# Designing a nanobody against an Activator of HSP90 ATPase 1 family protein

The target is an Activator of HSP90 ATPase 1 family protein from *Sphingobacterium*, possibly one domain of it, and the binder is a nanobody. Both chains are numbered sequentially as shown.

Target sequence: MERTNTMQFEIAADGRSVHISRQYAAPLEQVWKAWTEASILDQWWAPEPWKCHTKHMDFREGGEWLYSMNGPDGEVAWSRCSYGEIELLSYFEGKDNFCDEHGQPNADMPSMHWRTEFSENEMGTRVENHLRAKSAEDLSQLVDMGFREGFEMGQNNLGDWLANNK

Starting nanobody: QVKLQQSGGGLVQPGGSLRLSCAASESTPYPNLVGWYRQAPGNQRELVATISDDGSTKYADSVKGRFTISRDNAKNTVYLQMNNLEPGDTAVYYCNLKLFYGNIVGGDYWGQGTQVTVSS

Backbone model:
């Protein structure tokens, strides 16, 4: 029975950067796997009642994660993450791109740079996400569409998954 | 906030046609999905058709070959062309706009609803 930690969500003074921090009561290796293995991401990534389905994941520098979000009425939306630098059990970087089913990006839409960092401590594992938008306006629109709340729903799912898969 | 304004419903005879419109008050740079849903009295709301920002479409089996969803991005408007209408198509039709970013499903906006009635 795990105590739920509060997600910290801070927008930087430049208005285009976000720092998200959350503590998980789970070992570093387990938390790392949950963020880097498609079979686990499929179980927690999407907010209910949506489901994540990975089409392709190549977790390496220069690789990608191509997946769909699948709604309860048959709705489908595609997304792609391109991986940059990866340091095992420490961090990975990426770029989110909006795409079609085949992973073809739309250069006219916003892209976001991500860095996800993992650190072990006496309470388990702390995960820190750093998001940087191209502009403050892009970030403001993302927040207005419910980014903070939706991201927290996903992280609550992860907490539940970790608690049930110790 | 995005507002959705619907038009184009009404009363029609079986075999007739109607075109529904759903106009958004503003565009968005994020991926989006527009769906038409319908709800008959006593039933749950059901998805009829979707169109993504890249033009990809999906249809419920009950309307395939009779309904066509399309979009005009310059006007921020999505259309549902309904042909060969049947009494079972009688319902209130709603348009819905969803926005996406990664695992975020946001901006769940609904139009006000448009009555479609198919009867002689």
């Amino acid at each position: 029975m795990e105590r739920t930690n509060t997600m910290q969500f801070e927008i930087a003074a430049d208005g285009r950067s976000v720092h998200i921090s959350r503590q998980y009561a789970a070992p570093l290796e387990q938390v790392w796997k949950a963020w880097t293995e498609a079979s686990i991401l499929d179980q927690w990534w999407a907010p209910e009642p949506w489901k994540c389905h990975t089409k392709h994941m190549d977790f390496r520098e220069g690789g990608e994660w191509l997946y769909s979000m699948n709604g309860p009425d048959g709705e489908v939306a595609w997304s792609r993450c391109s991986y940059g630098e990866i340091e095992l059990l420490s961090y990975f970087e990426g770029k989110d791109n909006f795409c079609d089913e085949h992973g073809q990006p739309n250069a006219d839409m916003p892209s976001m740079h991500w860095r996800t960092e993992f650190s072990e401590n006496e309470m388990g594992t702390r995960v820190e996400n750093h998001l940087r938008a191209k502009s403050a306006e892009d970030l403001s629109q993302l927040v207005d569409m419910g980014f903070r709340e939706g991201f927290e729903m996903g992280q609550n799912n992860l907490g539940d998954w970790l608690a049930n898969n110790k | 906030q995005v507002k959705l304004q619907q038009s184009g419903g009404g009363l029609v005879q079986p075999g007739g046609s109607l075109r529904l419109s759903c106009a958004a008050s503003e565009s968005t740079p994020y991926p989006n999905l527009v769906g038409w849903y319908r709800q008959a009295p006593g039933n749950q709301r059901e998805l009829v058709a979707t169109i993504s920002d890249d033009g990809s479409t999906k249809y419920a089996d009950s309307v395939k070959g009779r309904f066509t969803i399309s979009r005009d991005n310059a006007k921020n408007t999505v259309y549902l062309q309904m042909n060969n209408l049947e009494p079972g198509d009688t319902a209130v039709y709603y348009c819905n706009l969803k926005l996406f970013y990664g695992n975020i499903v946001g901006g769940d906006y609904w139009g006000q609803g448009t009555q479609v009635t198919v009867s002689s």

The structures and effects below are computed, not measured: they are what a structure prediction model expects, and real binding may differ.

## F100→L and I104→V

Both substitutions sit in CDR3 of the starting design, the first running best. F100 lay against the target's W50 and A77, while I104 filled a spot beside F147, G150 and F151.

Together they are predicted to be beneficial, and both were carried forward. L100 and V104 kept exactly the same neighbors as the residues they replaced. The slightly smaller hydrophobic side chains may simply fit these surfaces better, though the contacts alone don't show it, and the two effects can't be separated.

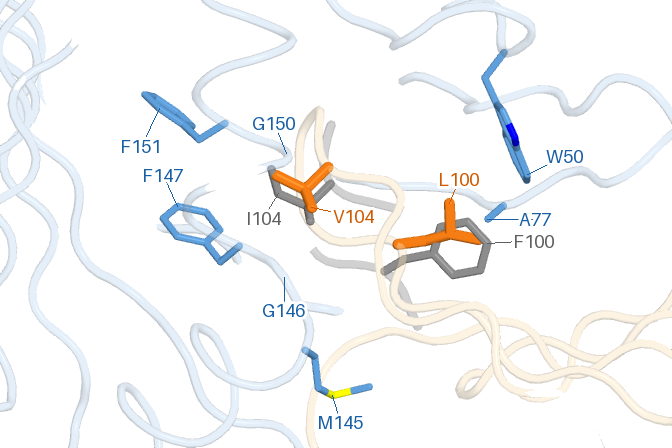
Close-up of F100→L and I104→V near target residues W50, A77, F147, G150 and F151, with the old side chains in gray, the new ones in orange and the target in blue. These views use one predicted model apiece and draw its polar contacts as dashes; the text goes by what most predictions agree on, which may be fewer bonds.

## Y30→I and L33→N

These two are in CDR1. Y30 reached P110, M112, D138, Q141 and L142 on the target and hydrogen-bonded to the backbone of D138. L33 rested against E75.

The pair is predicted to be deleterious, so the running best stayed as it was. I30 touched only L142 and M145, and the hydrogen bond to D138 was gone, as expected for a side chain with no polar group. N33 still met E75. The shrunken contact at position 30 is a plausible cause, but N33 may have contributed.

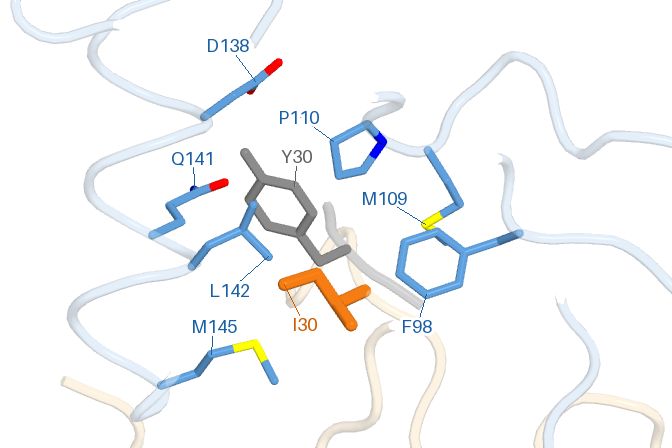
Close-up of Y30→I beside target residues P110, D138, Q141, L142 and M145.

## Y30→F, L33→Y and D53→I

This variant changed the same two CDR1 positions, with Y30 and L33 making the contacts just described, and added D53 in CDR2, which sat against the target's M109.

The set is predicted to be deleterious, and none of it was kept. F30 held on to P110, Q141 and L142 and gained M145, but without a hydroxyl it could not keep the hydrogen bond to D138. Y33 touched E75 and V76, and I53 stayed on M109. The lost hydrogen bond may be part of the reason; three simultaneous changes leave the blame unassigned.

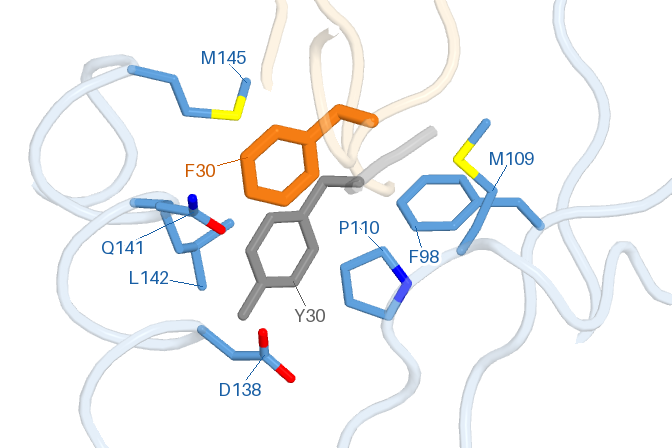
Close-up of Y30→F beside target residues P110, D138, Q141, L142 and M145.

## D53→Y, V105→Y and G107→A

D53 again started on M109. In CDR3, V105 nestled against the target's P47 and W50, and G107 shared a backbone-to-backbone hydrogen bond with M145.

The predicted effect is strongly deleterious, and the running best was unchanged. Y53 and Y105 met the same target residues as before, so their contacts explain little. A107 was left with only marginal contact to M145 and G146, and its backbone hydrogen bond had disappeared. That loss is the clearest candidate, though not an isolated one.

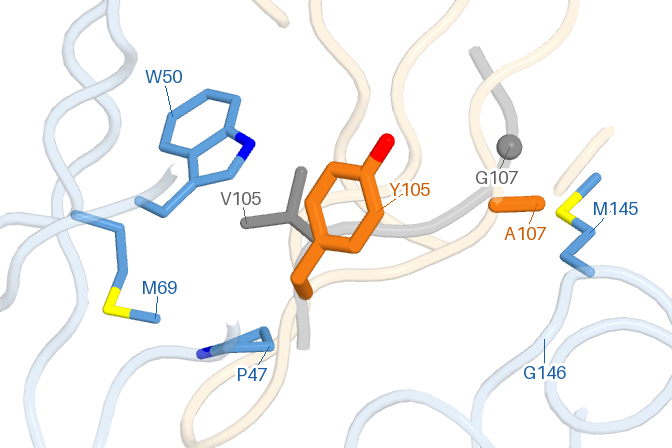
Close-up of V105→Y and G107→A near target residues P47, W50, M145 and G146.

## G102→F and Y109→V

Both positions are in CDR3. G102 ran close to the target's W45, Y67 and M69 without making much contact, and Y109 was similarly loose beside D144 and M145.

This pair, too, is predicted to be strongly deleterious, and it was dropped. F102 settled on M69 and V109 on M145, so each new side chain did find a hydrophobic partner. The contacts therefore don't explain so large a drop, nor do they show which substitution caused it.

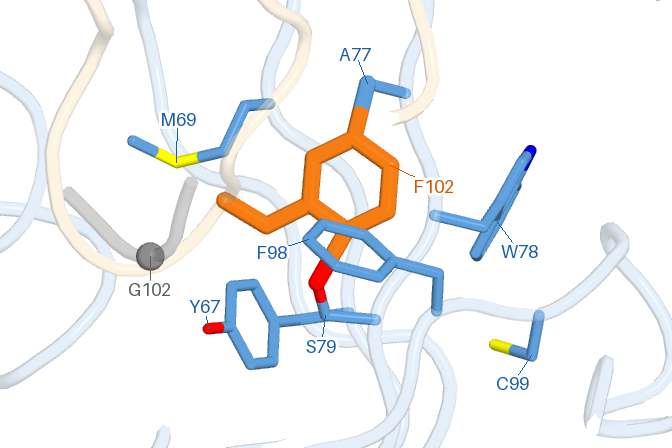
Close-up of G102→F near target residues Y67, M69, A77 and F98.

## D54→G and G102→R

D54, in CDR2, lay against the target's D100, placing two negative charges near each other. G102 still made only light contact with W45, Y67 and M69.

The pair is predicted to be beneficial, and both substitutions joined the running best. R102 formed a salt bridge with D96 and packed against W45 and W114. G54 left D100 and only grazed N106 on the target. Opposite charges pairing at position 102, and like charges parting at position 54, are both sensible reasons; their shares are unknown.

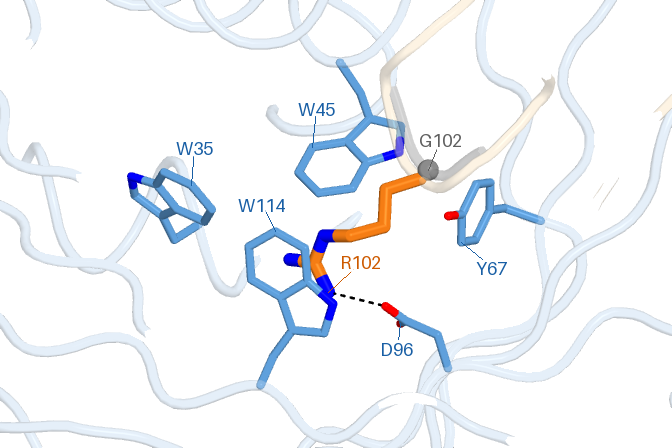
Close-up of G102→R beside target residues W45, Y67, D96 and W114.

## Y30→E and V105→I

In the new running best, Y30 touched M112, D138 and L142 and kept its hydrogen bond to the backbone of D138. V105 remained on P47 and W50.

The predicted effect is neutral, so the running best stood. E30 gave up all of those contacts for one with M109, while I105, a close relative of valine, kept both of its partners. Small shifts elsewhere, including P29 and L97 reaching M145, may have offset the loss at position 30.

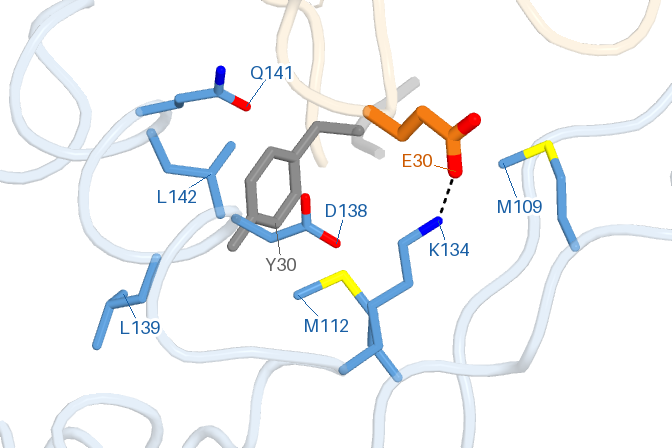
Close-up of Y30→E near target residues M109, M112, D138 and L142.

## L99→A and L100→F

These CDR3 neighbors were both buried in hydrophobic contact: L99 against the target's L142 and M145, L100 against W50 and A77.

The double substitution is predicted to be deleterious and was not carried forward. A99 kept M145 but no longer reached L142, as might be expected of so short a side chain. F100 still met W50 and A77. The lost hydrophobic contact at position 99 is a reasonable explanation, though F100 can't be cleared.

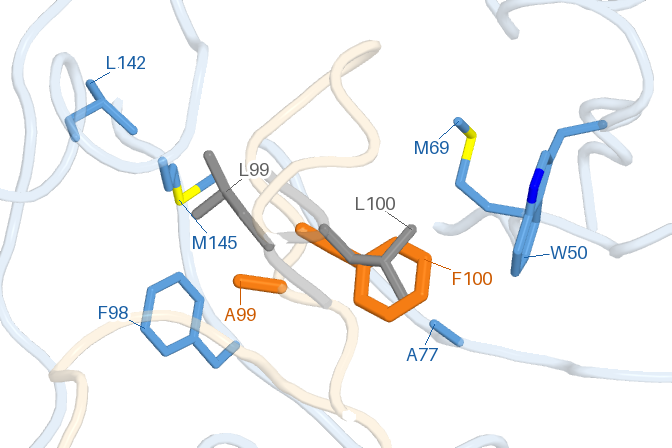
Close-up of L99→A and L100→F near target residues W50, A77, L142 and M145.

## S27→G and Y30→E

S27, in CDR1, made a hydrogen bond to the target's Q141 through its own backbone. Y30 had the contacts with M112, D138 and L142 described above.

This variant is predicted to be neutral, and the running best was retained. G27 only skimmed Q141, its hydrogen bond gone, and E30 moved to M109 and P110. New contacts from P29 to M145, P31 to L142 and T50 to E75 may have made up for what was lost.

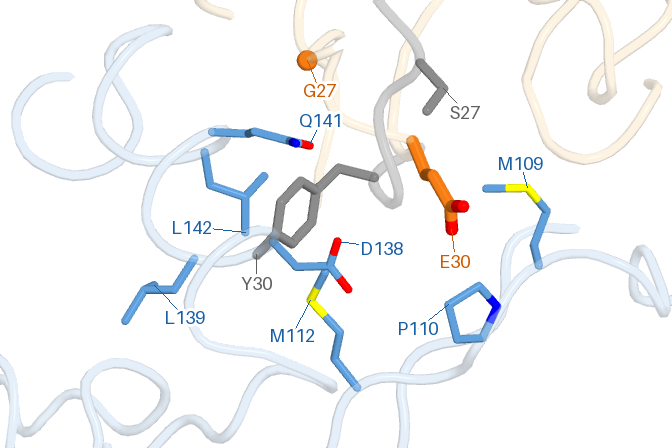
Close-up of S27→G and Y30→E near target residues M109, P110, D138, Q141 and L142.

## Y30→K and Y101→F

Y30 was unchanged in its role. Y101, in CDR3, hydrogen-bonded to the target's D96 and W114 and also packed against M112, L142 and F147.

Here again the predicted effect is neutral, and neither substitution was adopted. K30 touched only M109. F101 lost both hydrogen bonds, having no hydroxyl, but its ring stayed among M112, W114, L142 and F147 and added F98. The hydrophobic part of Y101 may thus matter more than its polar end, unless K30 masked a cost.

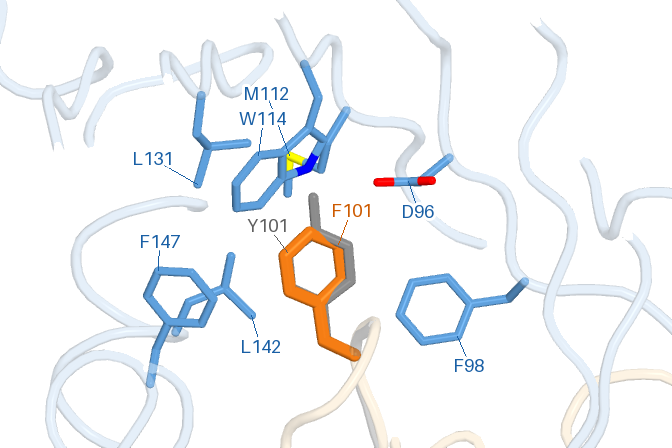
Close-up of Y101→F among target residues D96, F98, M112, W114, L142 and F147.

## T28→Q, D53→Q and R102→L

T28, in CDR1, sat loosely by M109, Q141 and M145. D53 now touched F98 and M109 and hydrogen-bonded to N106 of the target through both its backbone and its side chain. R102 held its salt bridge with D96 and its place against W45 and W114.

The trio is predicted to be deleterious, so all three original residues stayed. Q53 kept F98 and M109 but lost the hydrogen bonds to N106. L102 touched D96, W114 and F147 but, being uncharged, could not form a salt bridge. Either loss could account for the result.

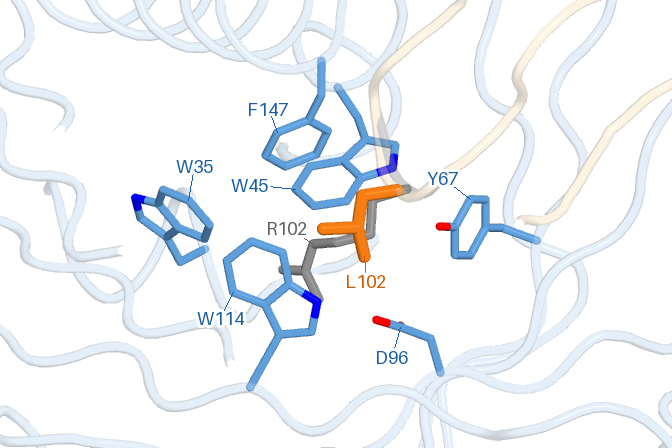
Close-up of R102→L near target residues W45, D96, W114 and F147.

## D53→Y and R102→V

The same two binder positions changed again, from the same starting contacts: D53 with F98, M109 and N106, and R102 with W45, W114 and its charged partner D96.

The pair is predicted to be deleterious, and the running best held. Y53 remained on F98 and M109 without the hydrogen bonds to N106. V102 still met W45 and W114 but not D96. Losing the opposite-charge pairing is a likely factor, shared to an unknown degree with the change at position 53.

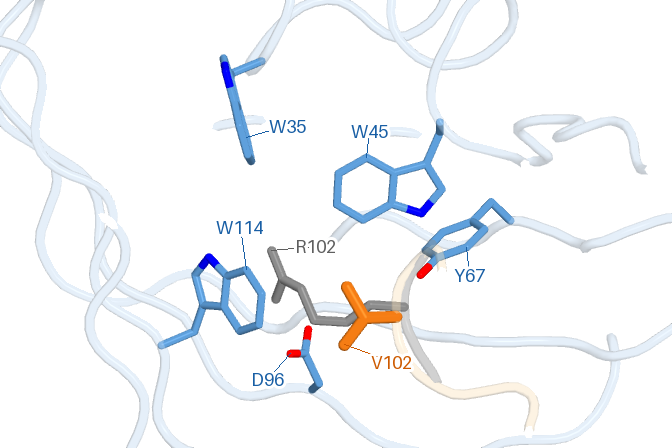
Close-up of R102→V near target residues W45, D96 and W114.

## G106→K, G107→F and Y109→H

All three lie late in CDR3. G106 just brushed the target's M145, G107 had its backbone-to-backbone hydrogen bond with that residue, and Y109 packed against it.

The combination is predicted to be deleterious, and it was set aside. K106 lay on G146 and F107 on M145 and G146, but the backbone hydrogen bond was lost and H109 had no lasting contact with the target. The added side chains evidently did not compensate. Losing the hydrogen bond and the Y109 contact may both have hurt.

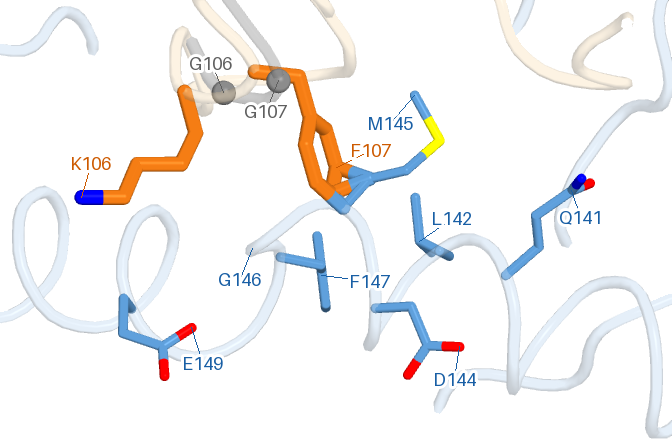
Close-up of G106→K and G107→F near target residues M145, G146 and F147.

## N32→L, L97→P and Y101→F

N32, in CDR1, made slight contact with F98 and M109, and L97, in CDR3, was just as marginal beside M145. Y101 had its hydrogen bonds to D96 and W114 and its hydrophobic neighbors.

The predicted effect is deleterious, and nothing was carried forward. L32 moved onto M145, P97 lost touch with the target, and F101 packed on M112, L131, L142 and F147. As Y101→F had been part of a neutral pair, the other two substitutions draw more suspicion. Proline's restricted backbone could have disturbed the loop, but that is not isolated.

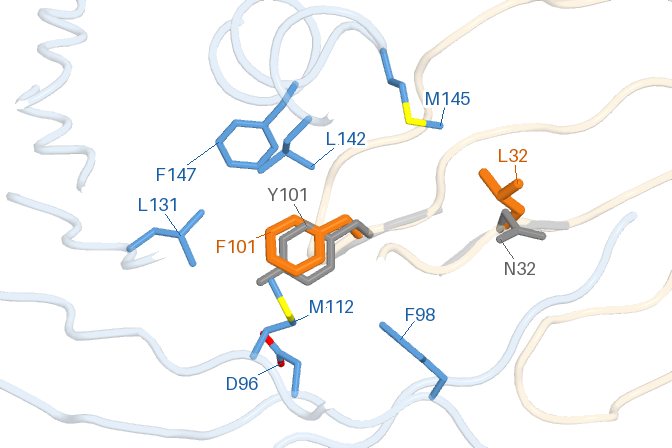
Close-up of N32→L and Y101→F near target residues F98, M112, L142, M145 and F147.

## Y101→F and R102→E

Y101 and R102 are adjacent in CDR3, and both engaged the target's D96, the first by a hydrogen bond and the second by a salt bridge.

This variant is predicted to be strongly deleterious, and the running best remained. The model could not place the binder with confidence, so there are no new contacts to interpret. E102 would bring a negative charge toward D96, where a positive one had been, and that repulsion is the likeliest reason.

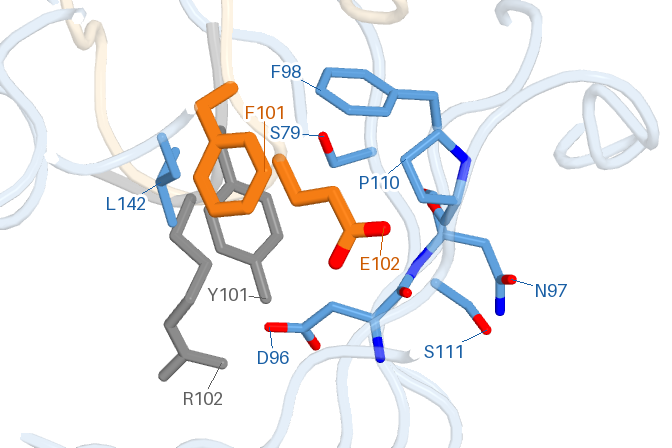
Close-up of Y101→F and R102→E near target residues D96, F98, P110 and L142.

## L33→F, K58→N and Y101→L

L33 still rested on E75. K58, in CDR2, touched V76 and hydrogen-bonded to the backbone of G74. Y101 had the mixed polar and hydrophobic contacts already described.

The three are predicted to be beneficial together, and all were carried forward. F33 spread across W50, E75, V76 and A77. L101 gave up the hydrogen bonds but packed on L142, M145 and F147, while N58 was left with only faint contact to D73 and G74. The broader hydrophobic contact from F33 probably helped; the individual contributions are unresolved.

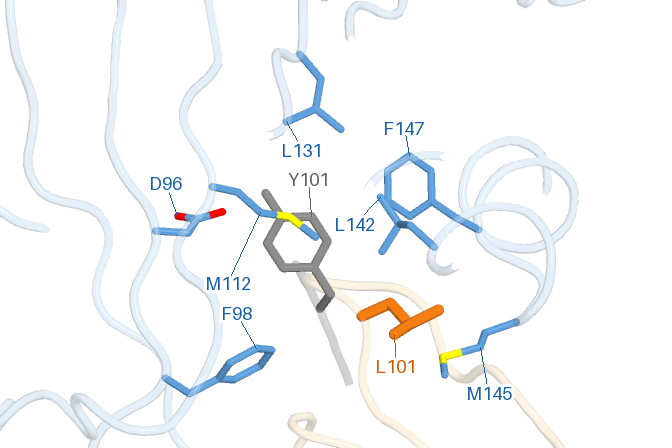
Close-up of Y101→L near target residues D96, M112, L142, M145 and F147.

## T28→S, Y30→L and D53→Y

In this running best, T28 and D53 made only light contact, with M145 and M109 respectively. Y30 had shifted to pack against F98, P110, L142 and M145.

The set is predicted to be deleterious, so the running best was kept. S28 gained hydrogen bonds to D138 and Q141, and Y53 reached F98, M109 and P110. L30, however, lost F98, P110 and M145, meeting D138, Q141 and L142 instead. Losing the tyrosine's aromatic contacts may have outweighed the gains.

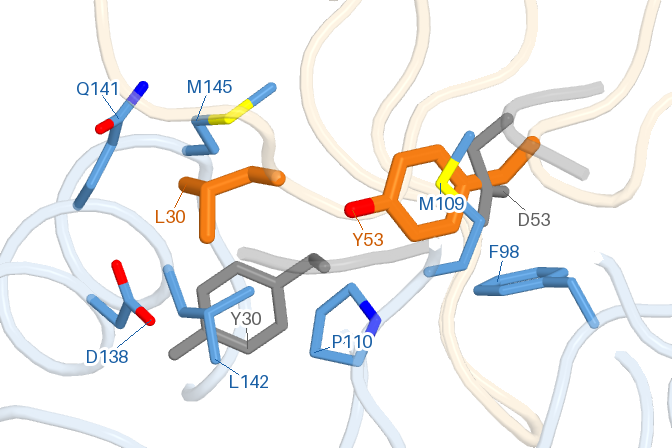
Close-up of Y30→L and D53→Y near target residues F98, M109, P110, L142 and M145, with the old binder laid onto the new pose.

## The overall best design

The overall best is the variant that brought in L33→F, K58→N and Y101→L, on top of F100→L, I104→V, D54→G and G102→R. It is predicted to be a large improvement on the starting nanobody.

Final nanobody: QVKLQQSGGGLVQPGGSLRLSCAASESTPYPNFVGWYRQAPGNQRELVATISDGGSTNYADSVKGRFTISRDNAKNTVYLQMNNLEPGDTAVYYCNLKLLLRNVVGGDYWGQGTQVTVSS

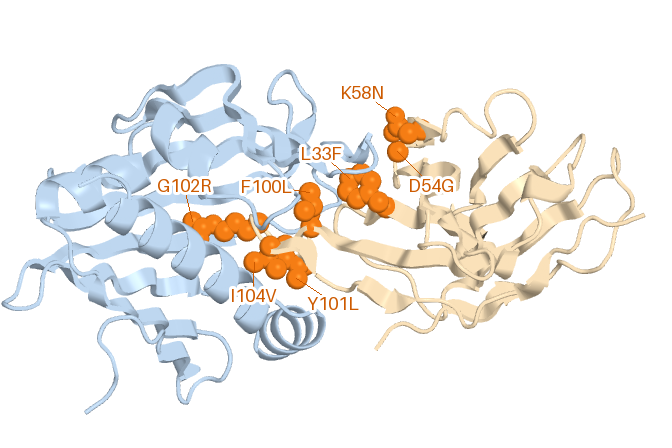
The whole final complex, with the target in pale blue, the binder in pale orange and the side chains that differ from the start as orange spheres.

## What this target wants from a binder

The predictions favor a CDR3 that is mostly hydrophobic, with one well-placed positive charge. That charge belongs at position 102, where arginine pairs with the target's D96 between W45 and W114. Phenylalanine, leucine, valine and glutamate there all came in losing variants, the glutamate one with a large loss.

Around it, medium-sized hydrophobic side chains are favored: L99 on M145, L100 by W50, M69 and F98, L101 on L142, M145 and F147, and V104 on F147, G150 and F151. At 101, the tyrosine's hydrogen bonds look dispensable. At 105, valine suits P47 and W50, and isoleucine was tolerated; tyrosine appeared only in a variant that fell far behind.

Position 107 is best left as glycine, whose backbone hydrogen bond to M145 was lost with both alanine and phenylalanine. Y109 also looks worth keeping, since valine and histidine each came with losses. N103, never varied, hydrogen-bonds to the backbone of W45 and is a sensible residue to preserve.

In CDR1, phenylalanine at 33 covers W50, E75, V76 and A77; asparagine and tyrosine there came only in losing sets. Tyrosine remains the safest choice at 30: isoleucine, phenylalanine and leucine accompanied losses, while glutamate and lysine were neutral but brought no gain.

In CDR2, D53 is worth retaining, as isoleucine, glutamine and tyrosine all appeared in losing variants, though never alone. Glycine at 54 avoids a negative charge near D100. N58 came with a gain, but its own value is unclear.

Above all, avoid placing negative charge near D96, trading away the arginine at 102, or disturbing the glycine at 107. Most substitutions were tested in company, so these are leanings of the predictions, strongest where several variants agree.